# Fitting an antibody to a bacterial transcriptional regulator

A glutamate on one helix of the target, a bacterial transcriptional regulator, meets two tyrosines and a lysine from the starting antibody Fv. The site also includes a nonpolar helical surface, an acidic loop and the C-terminal tail. All structures and binding outcomes here are predicted, not measured.

Target sequence: MVLTRDFKETVKERAARDPAFAKAMLDEAATAFLNGEPHVARLILRDLVNASVGFEALAAQTNRPSKSLHRMLSEKGNPSMDNLAAIFGAVRERLGVSIVAHAVELA

Starting design: VH: QVQLVQSGAEVKKPGASVKVSCKAFGYTFSIERIHWVRQAPGQGLEWVGWIYLLYDASRYAQKFQGRVTMTRDTSISTAYMELSRLRSDDTAVYYCARILNKEKGGFDSWGQGTMVTVSS VL: DIQMTQSPSSVSASVGDRVTIACQASQYIRTFRNWYQQRPGKAPQLLIYKVSNLHSGVPSRFSGSGSGTDFTLTINSLQPEDFATYYCQQISYSTSTFGGGTKLEIK

Predicted starting complex, target first:
């Protein structure tokens, strides 16, 4: 195998095989949302759902149609607080992690 | 631990476009933004914007809206900044930079810079 | 957009002198405020973060202070390697602005 020509890998594929990478994605999704970049949060969560729980399982777990969940995490999506919490919850549960948020003092 | 290595110098004519690359070496377990900062000869630093290395999500300084496009190739850990409709006052060194420690909030890793010269 | 005004634009000083560089935001802001040092032909280097904290490896002769819209960088007992250009910065999660720079020249 040529080390300089690695197999091209999607973010989704890496998140599925690398737990530390998936955890970092979840941290960044939460950080982006809490700092006023919800479009970034939706992009990352879409990949995490695809790499972890899957939209079909998420639909069953949240009692929502899969098509609606896809729309919620789309570029123009606007999930409710409850739906967003449920999506974060499903991903967090599948990854086996808990998120603890800390505000950082500005100067 | 992480190094940012940029593409070589470019000479362009007014009206053309330039695309500068920034490759990250080393560990990339964190989801990071690559920031772009430029510096005209003898002038100060000017923030251009950021893009995630792993996602097509970006934000540009208002001055550059409509002329700058940031992209990336995740498979080779490389971010790109393209500036179109070049003018002579776009002549500058273009740096990429990142924030390794988000609690510090400062650019604590920088590329070596890429000189872009726009002349007729 | 927030403008960052640095003063002076240049200063001549001798080894051993004390120099103070000022930075003023165009409006009251609650963002991270940083200082960078740039030697000729080199990329900038983080010097001070969050107004007053020294980045790793920065000598104690550097200090920062400030409140509200005004913050300063002080260099006590200048050394030959301190002759460089200094930039202030404000940075939020979403955007950033740099000051115009202060060139510190040997007298």
């Amino acid at each position: 195998m040529v080390l300089t020509r690695d197999f091209k890998e999607t973010v989704k594929e890496r998140a599925a095989r690398d737990p530390a990478f998936a955890k970092a994605m979840l941290d960044e999704a939460a950080t982006a949302f809490l700092n006023g970049e919800p479009h970034v949060a939706r992009l990352i969560l879409r990949d995490l759902v695809n790499a972890s729980v899957g939209f079909e399982a998420l639909a069953a777990q949240t009692n929502r149609p899969s098509k609606s969940l896809h729309r919620m995490l789309s570029e123009k999506g606007n999930p409710s607080m409850d739906n967003l919490a449920a999506i974060f919850g499903a991903v967090r549960e599948r990854l086996g992690v808990s998120i603890v948020a800390h505000a950082v003092e500005l100067a | 631990q992480v190094q940012l290595v940029q593409s070589g110098a470019e000479v362009k004519k007014p009206g053309a476009s330039v695309k500068v690359s920034c490759k990250a070496f080393g560990y990339t377990f964190s989801i990071e933004r690559i920031h772009w900062v430029r510096q005209a000869p003898g002038q100060g630093l000017e923030w251009v914007g950021w893009i995630y290395l792993l996602y097509d999500a970006s934000r540009y300084a208002q001055k550059f809206q409509g002329r700058v496009t940031m992209t990336r190739d995740t498979s080779i850990s490389t971010a790109y900044m393209e500036l179109s409709r070049l003018r002579s006052d776009d002549t500058a060194v273009y740096y990429c930079a990142r924030i390794l420690n988000k609690e510090k909030g400062g650019f604590d890793s920088w590329g070596q810079g890429t000189m872009v010269t726009v002349s007729s | 957009d927030i403008q960052m005004t640095q003063s002076p634009s240049s200063v001549s000083a001798s080894v051993g002198d004390r120099v103070t560089i000022a930075c003023q935001a165009s409006q009251y802001i609650r963002t991270f405020r940083n200082w960078y040092q740039q030697r000729p032909g080199k990329a900038p280097q983080l010097l001070i973060y969050k107004v007053s904290n020294l980045h790793s490896g920065v000598p104690s002769r550097f200090s920062g202070s400030g409140s509200g819209t005004d913050f300063t960088l002080t260099i006590n007992s200048l050394q030959p390697e301190d002759f460089a250009t200094y930039y202030c910065q404000q940075i939020s999660y979403s955007t950033s602005t740099f000051g115009g720079g202060t060139k510190l020249e040997i007298k």

Numbering runs sequentially along each chain, not by an antibody scheme. Residues without a heavy-chain or light-chain label belong to the target. Each step mutates the baseline, the best design so far.

## The tyrosines around Glu28

Q: Step 1 combines heavy-chain Y52N with light-chain K50M. The tyrosine hydrogen-bonds to target Glu28 and rests against Val40, while the lysine grazes the tail. Would I regret ordering this pair?

A: Probably; predicted binding gets worse, and the baseline stays. The model cannot place the complex confidently. Asparagine may be too short to replace the tyrosine, but neither mutation is tested alone.

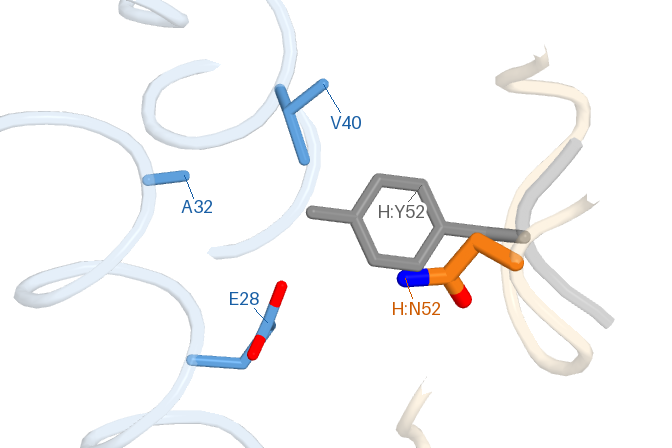
Heavy-chain Y52N is shown with the old side chain gray, the new one orange, and target Glu28, Ala32 and Val40 blue. Each close-up shows one of several predicted models, with close polar atoms joined by dashes; the discussion ignores those that don't recur across predictions.

Q: Step 2 makes heavy-chain D56T and light-chain Y93L/S94R. The aspartate brushes target Leu43, and the serine hydrogen-bonds to Glu37. The tyrosine hydrogen-bonds to Glu28 and covers Thr31, Ala32, Asn35 and Glu37. Is binding worse or better?

A: Far worse in the prediction, so all three are dropped. No reliable binding geometry emerges. Removing the hydroxyls that engage both glutamates is a plausible cause.

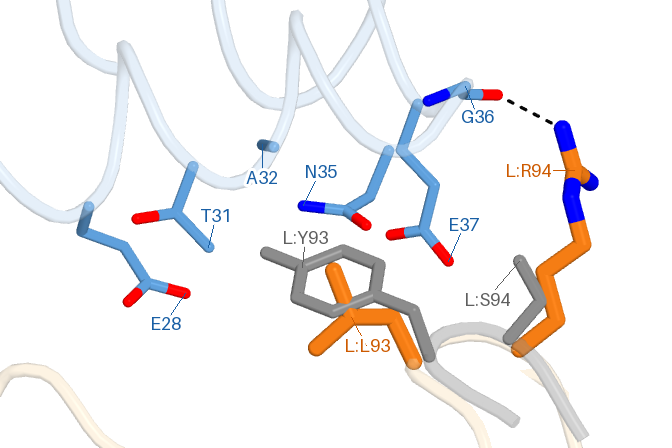
Light-chain Y93L/S94R appears beside target Glu28, Thr31, Asn35 and Glu37.

## The nonpolar helical surface

Q: Step 3 pairs heavy-chain F29N with light-chain V51A. The phenylalanine lies against target Asp18 and Ala20, the valine against Ala107. Can I order this without worrying about losing binding?

A: Yes, binding is expected to improve, and this becomes the baseline. Heavy-chain Asn29 hydrogen-bonds to Arg14. Light-chain Ala51 only skims Ala107, while light-chain Arg30 gains tail packing and a hydrogen bond to the Leu106 backbone. Either a polar residue at this charged edge or a better-seated tail could explain the gain.

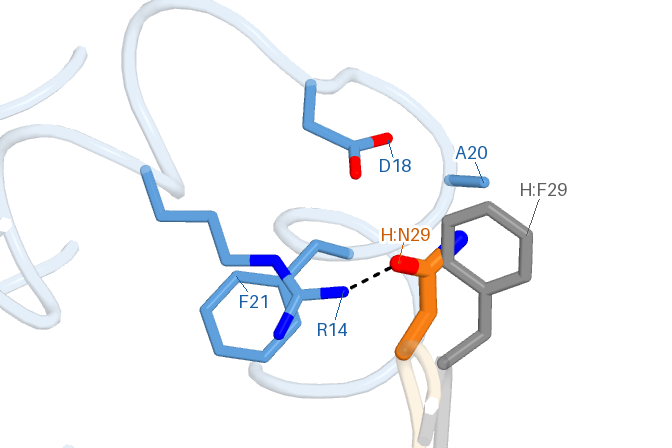
Heavy-chain F29N is shown with target Arg14, Asp18, Ala20 and Phe21.

Q: Step 4 is heavy-chain Y55F, in CDR-H2. The tyrosine contacts target Leu43 and Ile44 and hydrogen-bonds to Asp47. Is the mutation affinity-enhancing, affinity-reducing or affinity-neutral?

A: Affinity-enhancing, as modelled, and it is kept. The ring gives up Asp47, retains Leu43 and Ile44, and adds Met25. In such greasy surroundings, stripping water from a hydroxyl probably costs more than its hydrogen bond repays.

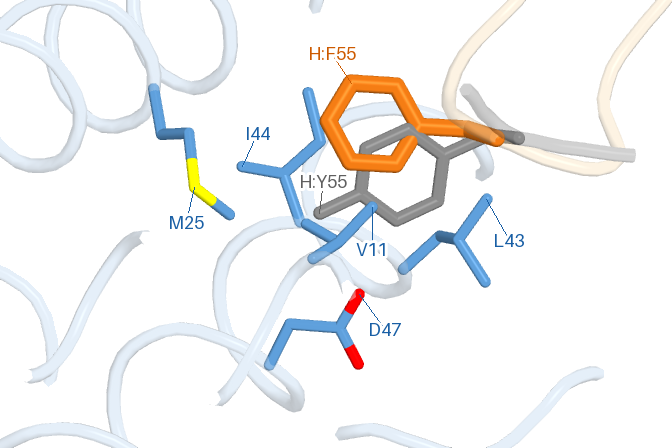
Heavy-chain Y55F sits among target Met25, Leu43, Ile44 and Asp47.

Q: Step 5 makes heavy-chain N29D/F55Y and light-chain S96A. The asparagine now grazes target Ala20 and Ala24, the phenylalanine meets Met25, Leu43 and Ile44, and the serine has no stable contact. Would I regret this order?

A: Probably; computed binding weakens, and the baseline stands. Heavy-chain Tyr55 regains Asp47 but loses Met25, the aspartate makes only glancing contacts, and the alanine makes no steady ones. This agrees with step 4, although the other mutations may contribute.

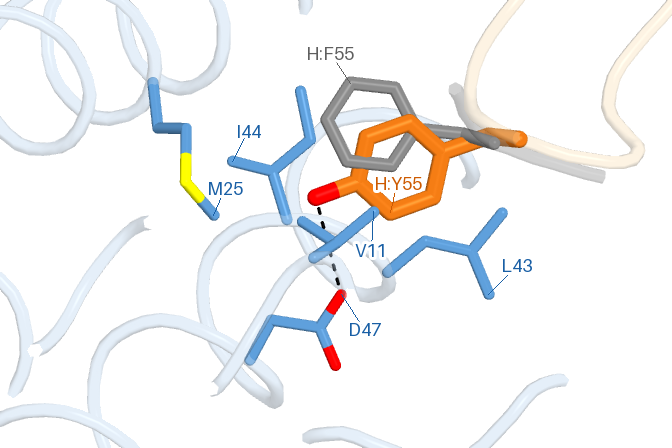
Heavy-chain F55Y is drawn with target Met25, Leu43, Ile44 and Asp47.

Q: Step 6, heavy-chain D56P, replaces an aspartate that just reaches target Leu43. Is binding worse or better?

A: Neither; predicted binding is about the same, and the aspartate stays. Proline settles against Leu43 as heavy-chain Phe55 loses that contact, so the changes may cancel.

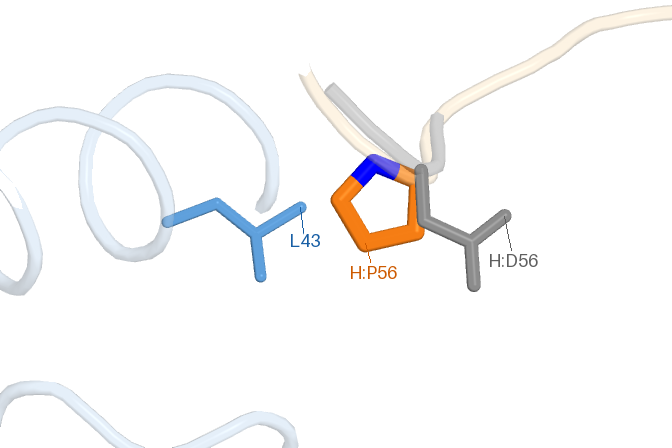
Heavy-chain D56P appears next to target Leu43.

Q: Step 7 is heavy-chain Y27W/L54F/S58T. The leucine touches target Val11 and Phe21, while the tyrosine and serine have no lasting contacts. Can I order it without risking binding?

A: Yes, the prediction improves, and all three join the baseline. Heavy-chain Trp27 reaches Phe21 and Ala24, heavy-chain Phe54 keeps the leucine's partners, and the threonine remains unengaged. The larger rings probably bury more nonpolar surface, though this step cannot divide the credit.

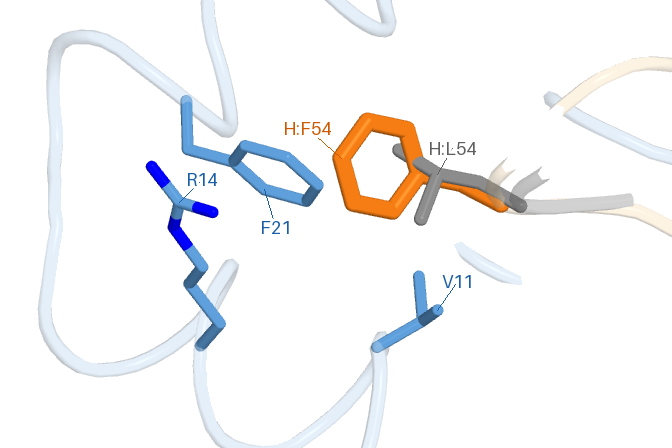
Heavy-chain L54F is shown with target Val11, Arg14 and Phe21.

## The glutamates and the tail

Q: Step 8 joins heavy-chain R33P to light-chain F32Y. The arginine forms a salt bridge with target Glu37, and the phenylalanine lies on Val104 and Leu106. Does this enhance affinity, reduce it or leave it alone?

A: It greatly reduces predicted affinity and is discarded. Proline loses the salt bridge and scarcely reaches Glu28, while tyrosine keeps only Leu106. Heavy-chain Trp50 picks up Glu37, but heavy-chain Trp27 loses its packing and light-chain Thr31 its backbone hydrogen bond to Ala107. Such scattered losses suggest a shifted interface, perhaps because proline distorts CDR-H1.

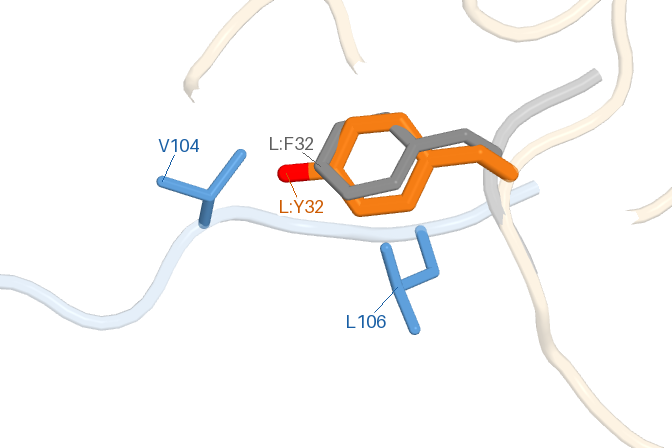
Light-chain F32Y is drawn beside target Val104 and Leu106.

Q: Step 9 makes heavy-chain I31R and light-chain R30K. The isoleucine nestles among target Phe21, Ala24, Met25 and Glu28, and the light-chain arginine lies along Leu106 and Ala107. Would I regret ordering these?

A: Probably; modelled binding falls, so neither is kept. Lysine preserves the tail contacts. Heavy-chain Arg31 gains a salt bridge to Glu28 and a hydrogen bond to target Thr31, but leaves Phe21 and Met25. Heavy-chain Ser30 bonds to their backbones, and heavy-chain Trp27 loses its packing. The new polar contacts seem a poor exchange for nonpolar burial.

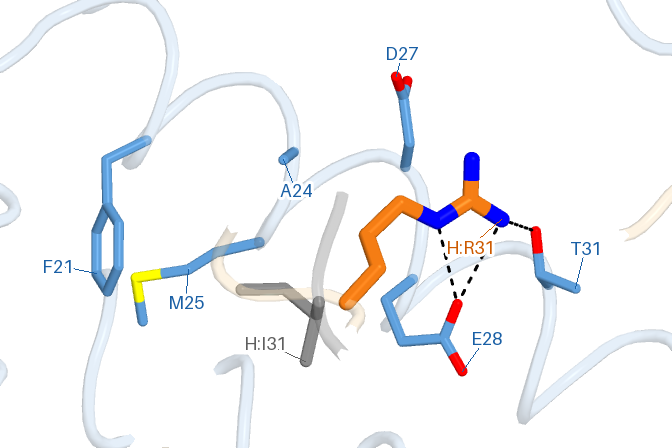
Heavy-chain I31R appears with target Phe21, Met25, Glu28 and Thr31.

Q: Step 10 combines heavy-chain K102H with light-chain R30E. The CDR-H3 lysine forms a salt bridge with target Glu28, and the arginine contacts Leu106 and Ala107. Is binding worse or better?

A: Worse, by prediction, and the baseline holds. Histidine offers Glu28 a hydrogen bond in place of the salt bridge. The new glutamate only brushes Leu106, light-chain Thr31 loses Ala107, and light-chain Phe32 and Lys50 lose Val104. Giving up positive charge near Glu28 and the acidic tail may hurt in both places.

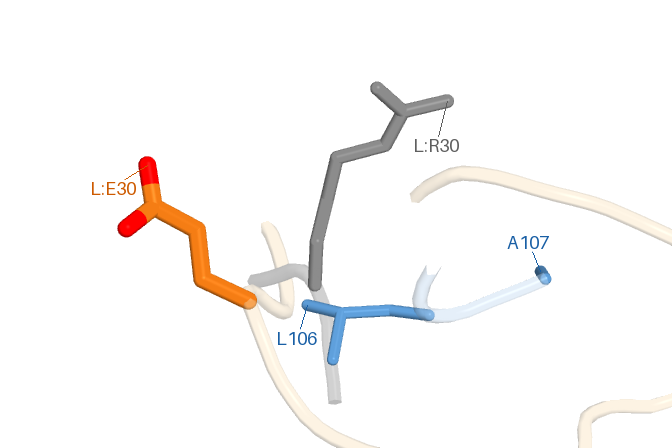
Light-chain R30E is shown with target Leu106 and Ala107.

Q: Step 11 is heavy-chain W27Y/K102E. The tryptophan covers target Phe21 and Ala24, and the lysine pairs with Glu28. Can I order this and expect to keep binding?

A: No, binding is predicted to drop, and the pair is set aside. Tyrosine merely skims Arg14 and Asp18, and the glutamate finds no steady partner. Heavy-chain Trp50 gains Glu37, while light-chain Ser67 loses Ala107. Lost ring packing and repulsion from Glu28 are both likely costs.

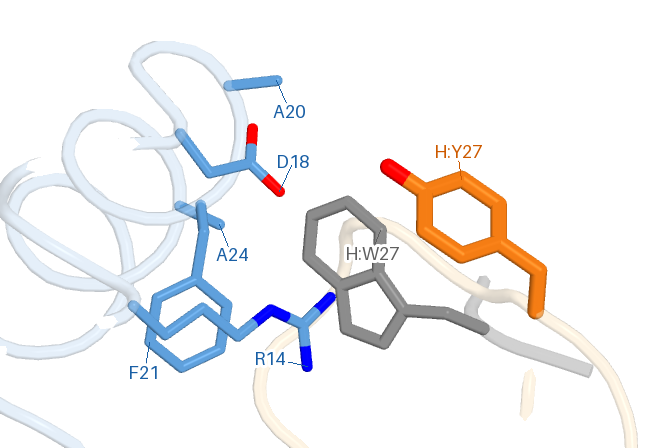
Heavy-chain W27Y is drawn with target Arg14, Asp18, Phe21 and Ala24.

Q: Step 12, heavy-chain R33Y/K102H, replaces residues that form salt bridges with target Glu37 and Glu28, respectively. Is it affinity-enhancing, affinity-reducing or affinity-neutral?

A: Strongly affinity-reducing in the model, so the baseline remains. The complex is too uncertain to show new contacts. Both replacements are largely uncharged, which probably leaves the acidic patch poorly matched.

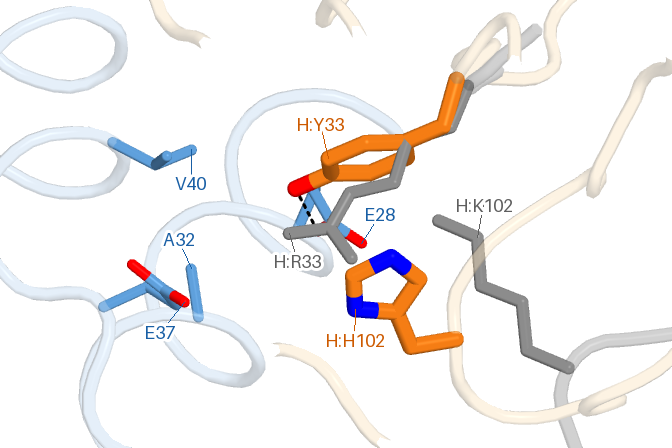
Heavy-chain R33Y/K102H appears with target Glu28, Ala32, Glu37 and Val40.

## Around CDR-H2 and CDR-L1

Q: Step 13 is heavy-chain A57R. The alanine lightly touches target Val40 and Leu43. Is this an order I would regret?

A: Probably; predicted binding worsens, and alanine stays. Arginine hydrogen-bonds to His39 and leans on it and Val40, while light-chain Ser67 loses Ala107. The local contacts do not explain the decline, though the extra bulk may nudge the antibody out of position.

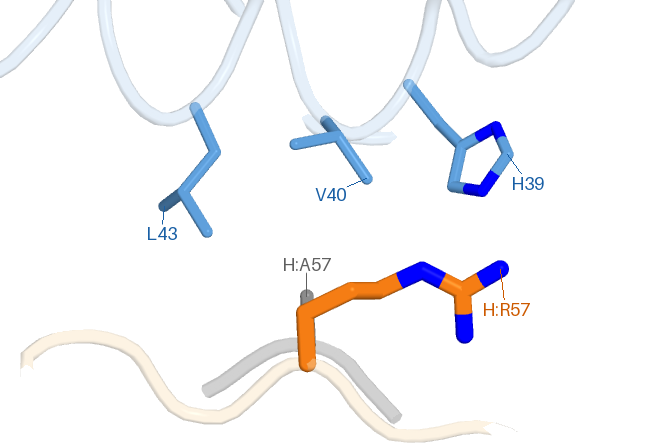
Heavy-chain A57R is shown beside target His39, Val40 and Leu43.

Q: Step 14, heavy-chain A57G, removes the same alanine's methyl group from beside target Val40 and Leu43. Is binding worse or better?

A: Worse, as computed, and glycine is not adopted. Only a faint contact with Leu43 survives. Alanine may suit this spot by being compact, unlike arginine, while restraining the backbone more than glycine does.

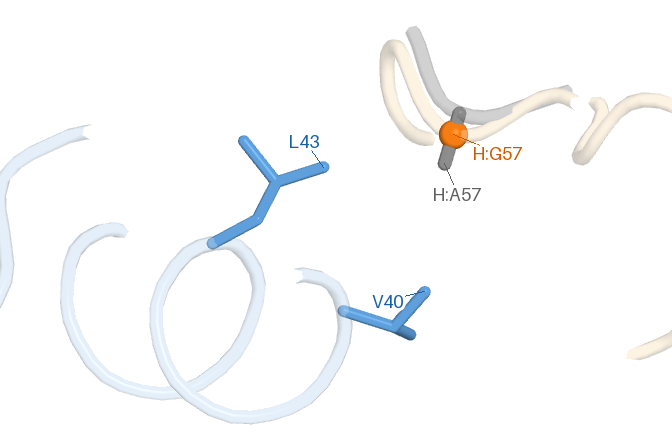
Heavy-chain A57G is drawn with target Val40 and Leu43.

Q: Step 15 makes heavy-chain F54Y and light-chain F32W/R33K. The heavy-chain ring contacts target Val11 and Phe21, the light-chain ring Val104 and Leu106, and the arginine Ala107. Can I order these without worrying about binding?

A: Yes, binding is expected to hold steady, though the baseline is not replaced. Tyrosine keeps both partners, tryptophan keeps only Leu106, and lysine hydrogen-bonds to the Ala107 backbone. That bond may offset the Ala107 contacts lost by light-chain Thr31 and Ser67.

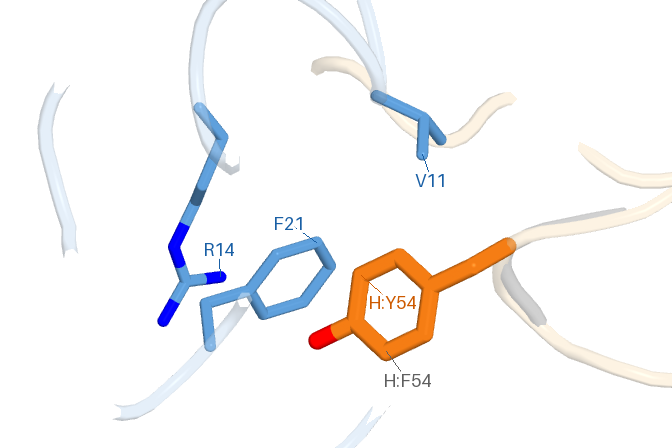
Heavy-chain F54Y appears with target Val11, Arg14 and Phe21.

## The whole interface

The best design is the baseline from step 7, carrying heavy-chain Y27W/F29N/L54F/Y55F/S58T and light-chain V51A. It is predicted to bind far better than the start, with a confidently modelled interface.

Final design: VH: QVQLVQSGAEVKKPGASVKVSCKAFGWTNSIERIHWVRQAPGQGLEWVGWIYLFFDATRYAQKFQGRVTMTRDTSISTAYMELSRLRSDDTAVYYCARILNKEKGGFDSWGQGTMVTVSS VL: DIQMTQSPSSVSASVGDRVTIACQASQYIRTFRNWYQQRPGKAPQLLIYKASNLHSGVPSRFSGSGSGTDFTLTINSLQPEDFATYYCQQISYSTSTFGGGTKLEIK

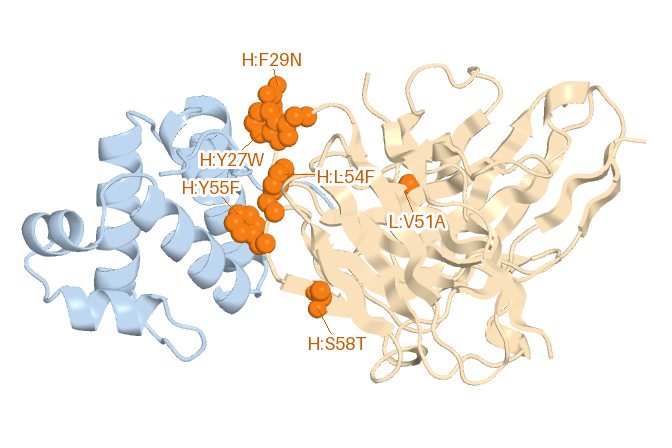
The final complex shows the target in pale blue and the binder in pale orange, with mutated side chains as orange spheres.

On the helical surface, the predictions favor nonpolar side chains: heavy-chain Trp27, Ile31 and Phe54 around target Phe21, and heavy-chain Phe55 against target Met25, Leu43 and Ile44. Phenylalanine over tyrosine at heavy-chain 55 is the only gain traced to a single mutation, whereas heavy-chain 54 appears to accept either ring.

At the glutamates, they favor positive charges and hydroxyls. Target Glu28 takes heavy-chain Lys102, heavy-chain Tyr52 and light-chain Tyr93. Target Glu37 takes heavy-chain Arg33, heavy-chain Arg59 and light-chain Ser94. Along the tail, they favor light-chain Arg30, an aromatic ring at light-chain 32 and a hydrogen bond to the target's Ala107 backbone.

The predictions argue against removing the glutamates' partners, placing arginine at heavy-chain 31 or putting an acid at light-chain 30, although that evidence comes from combined mutations. At heavy-chain 57, they prefer alanine to both arginine and glycine.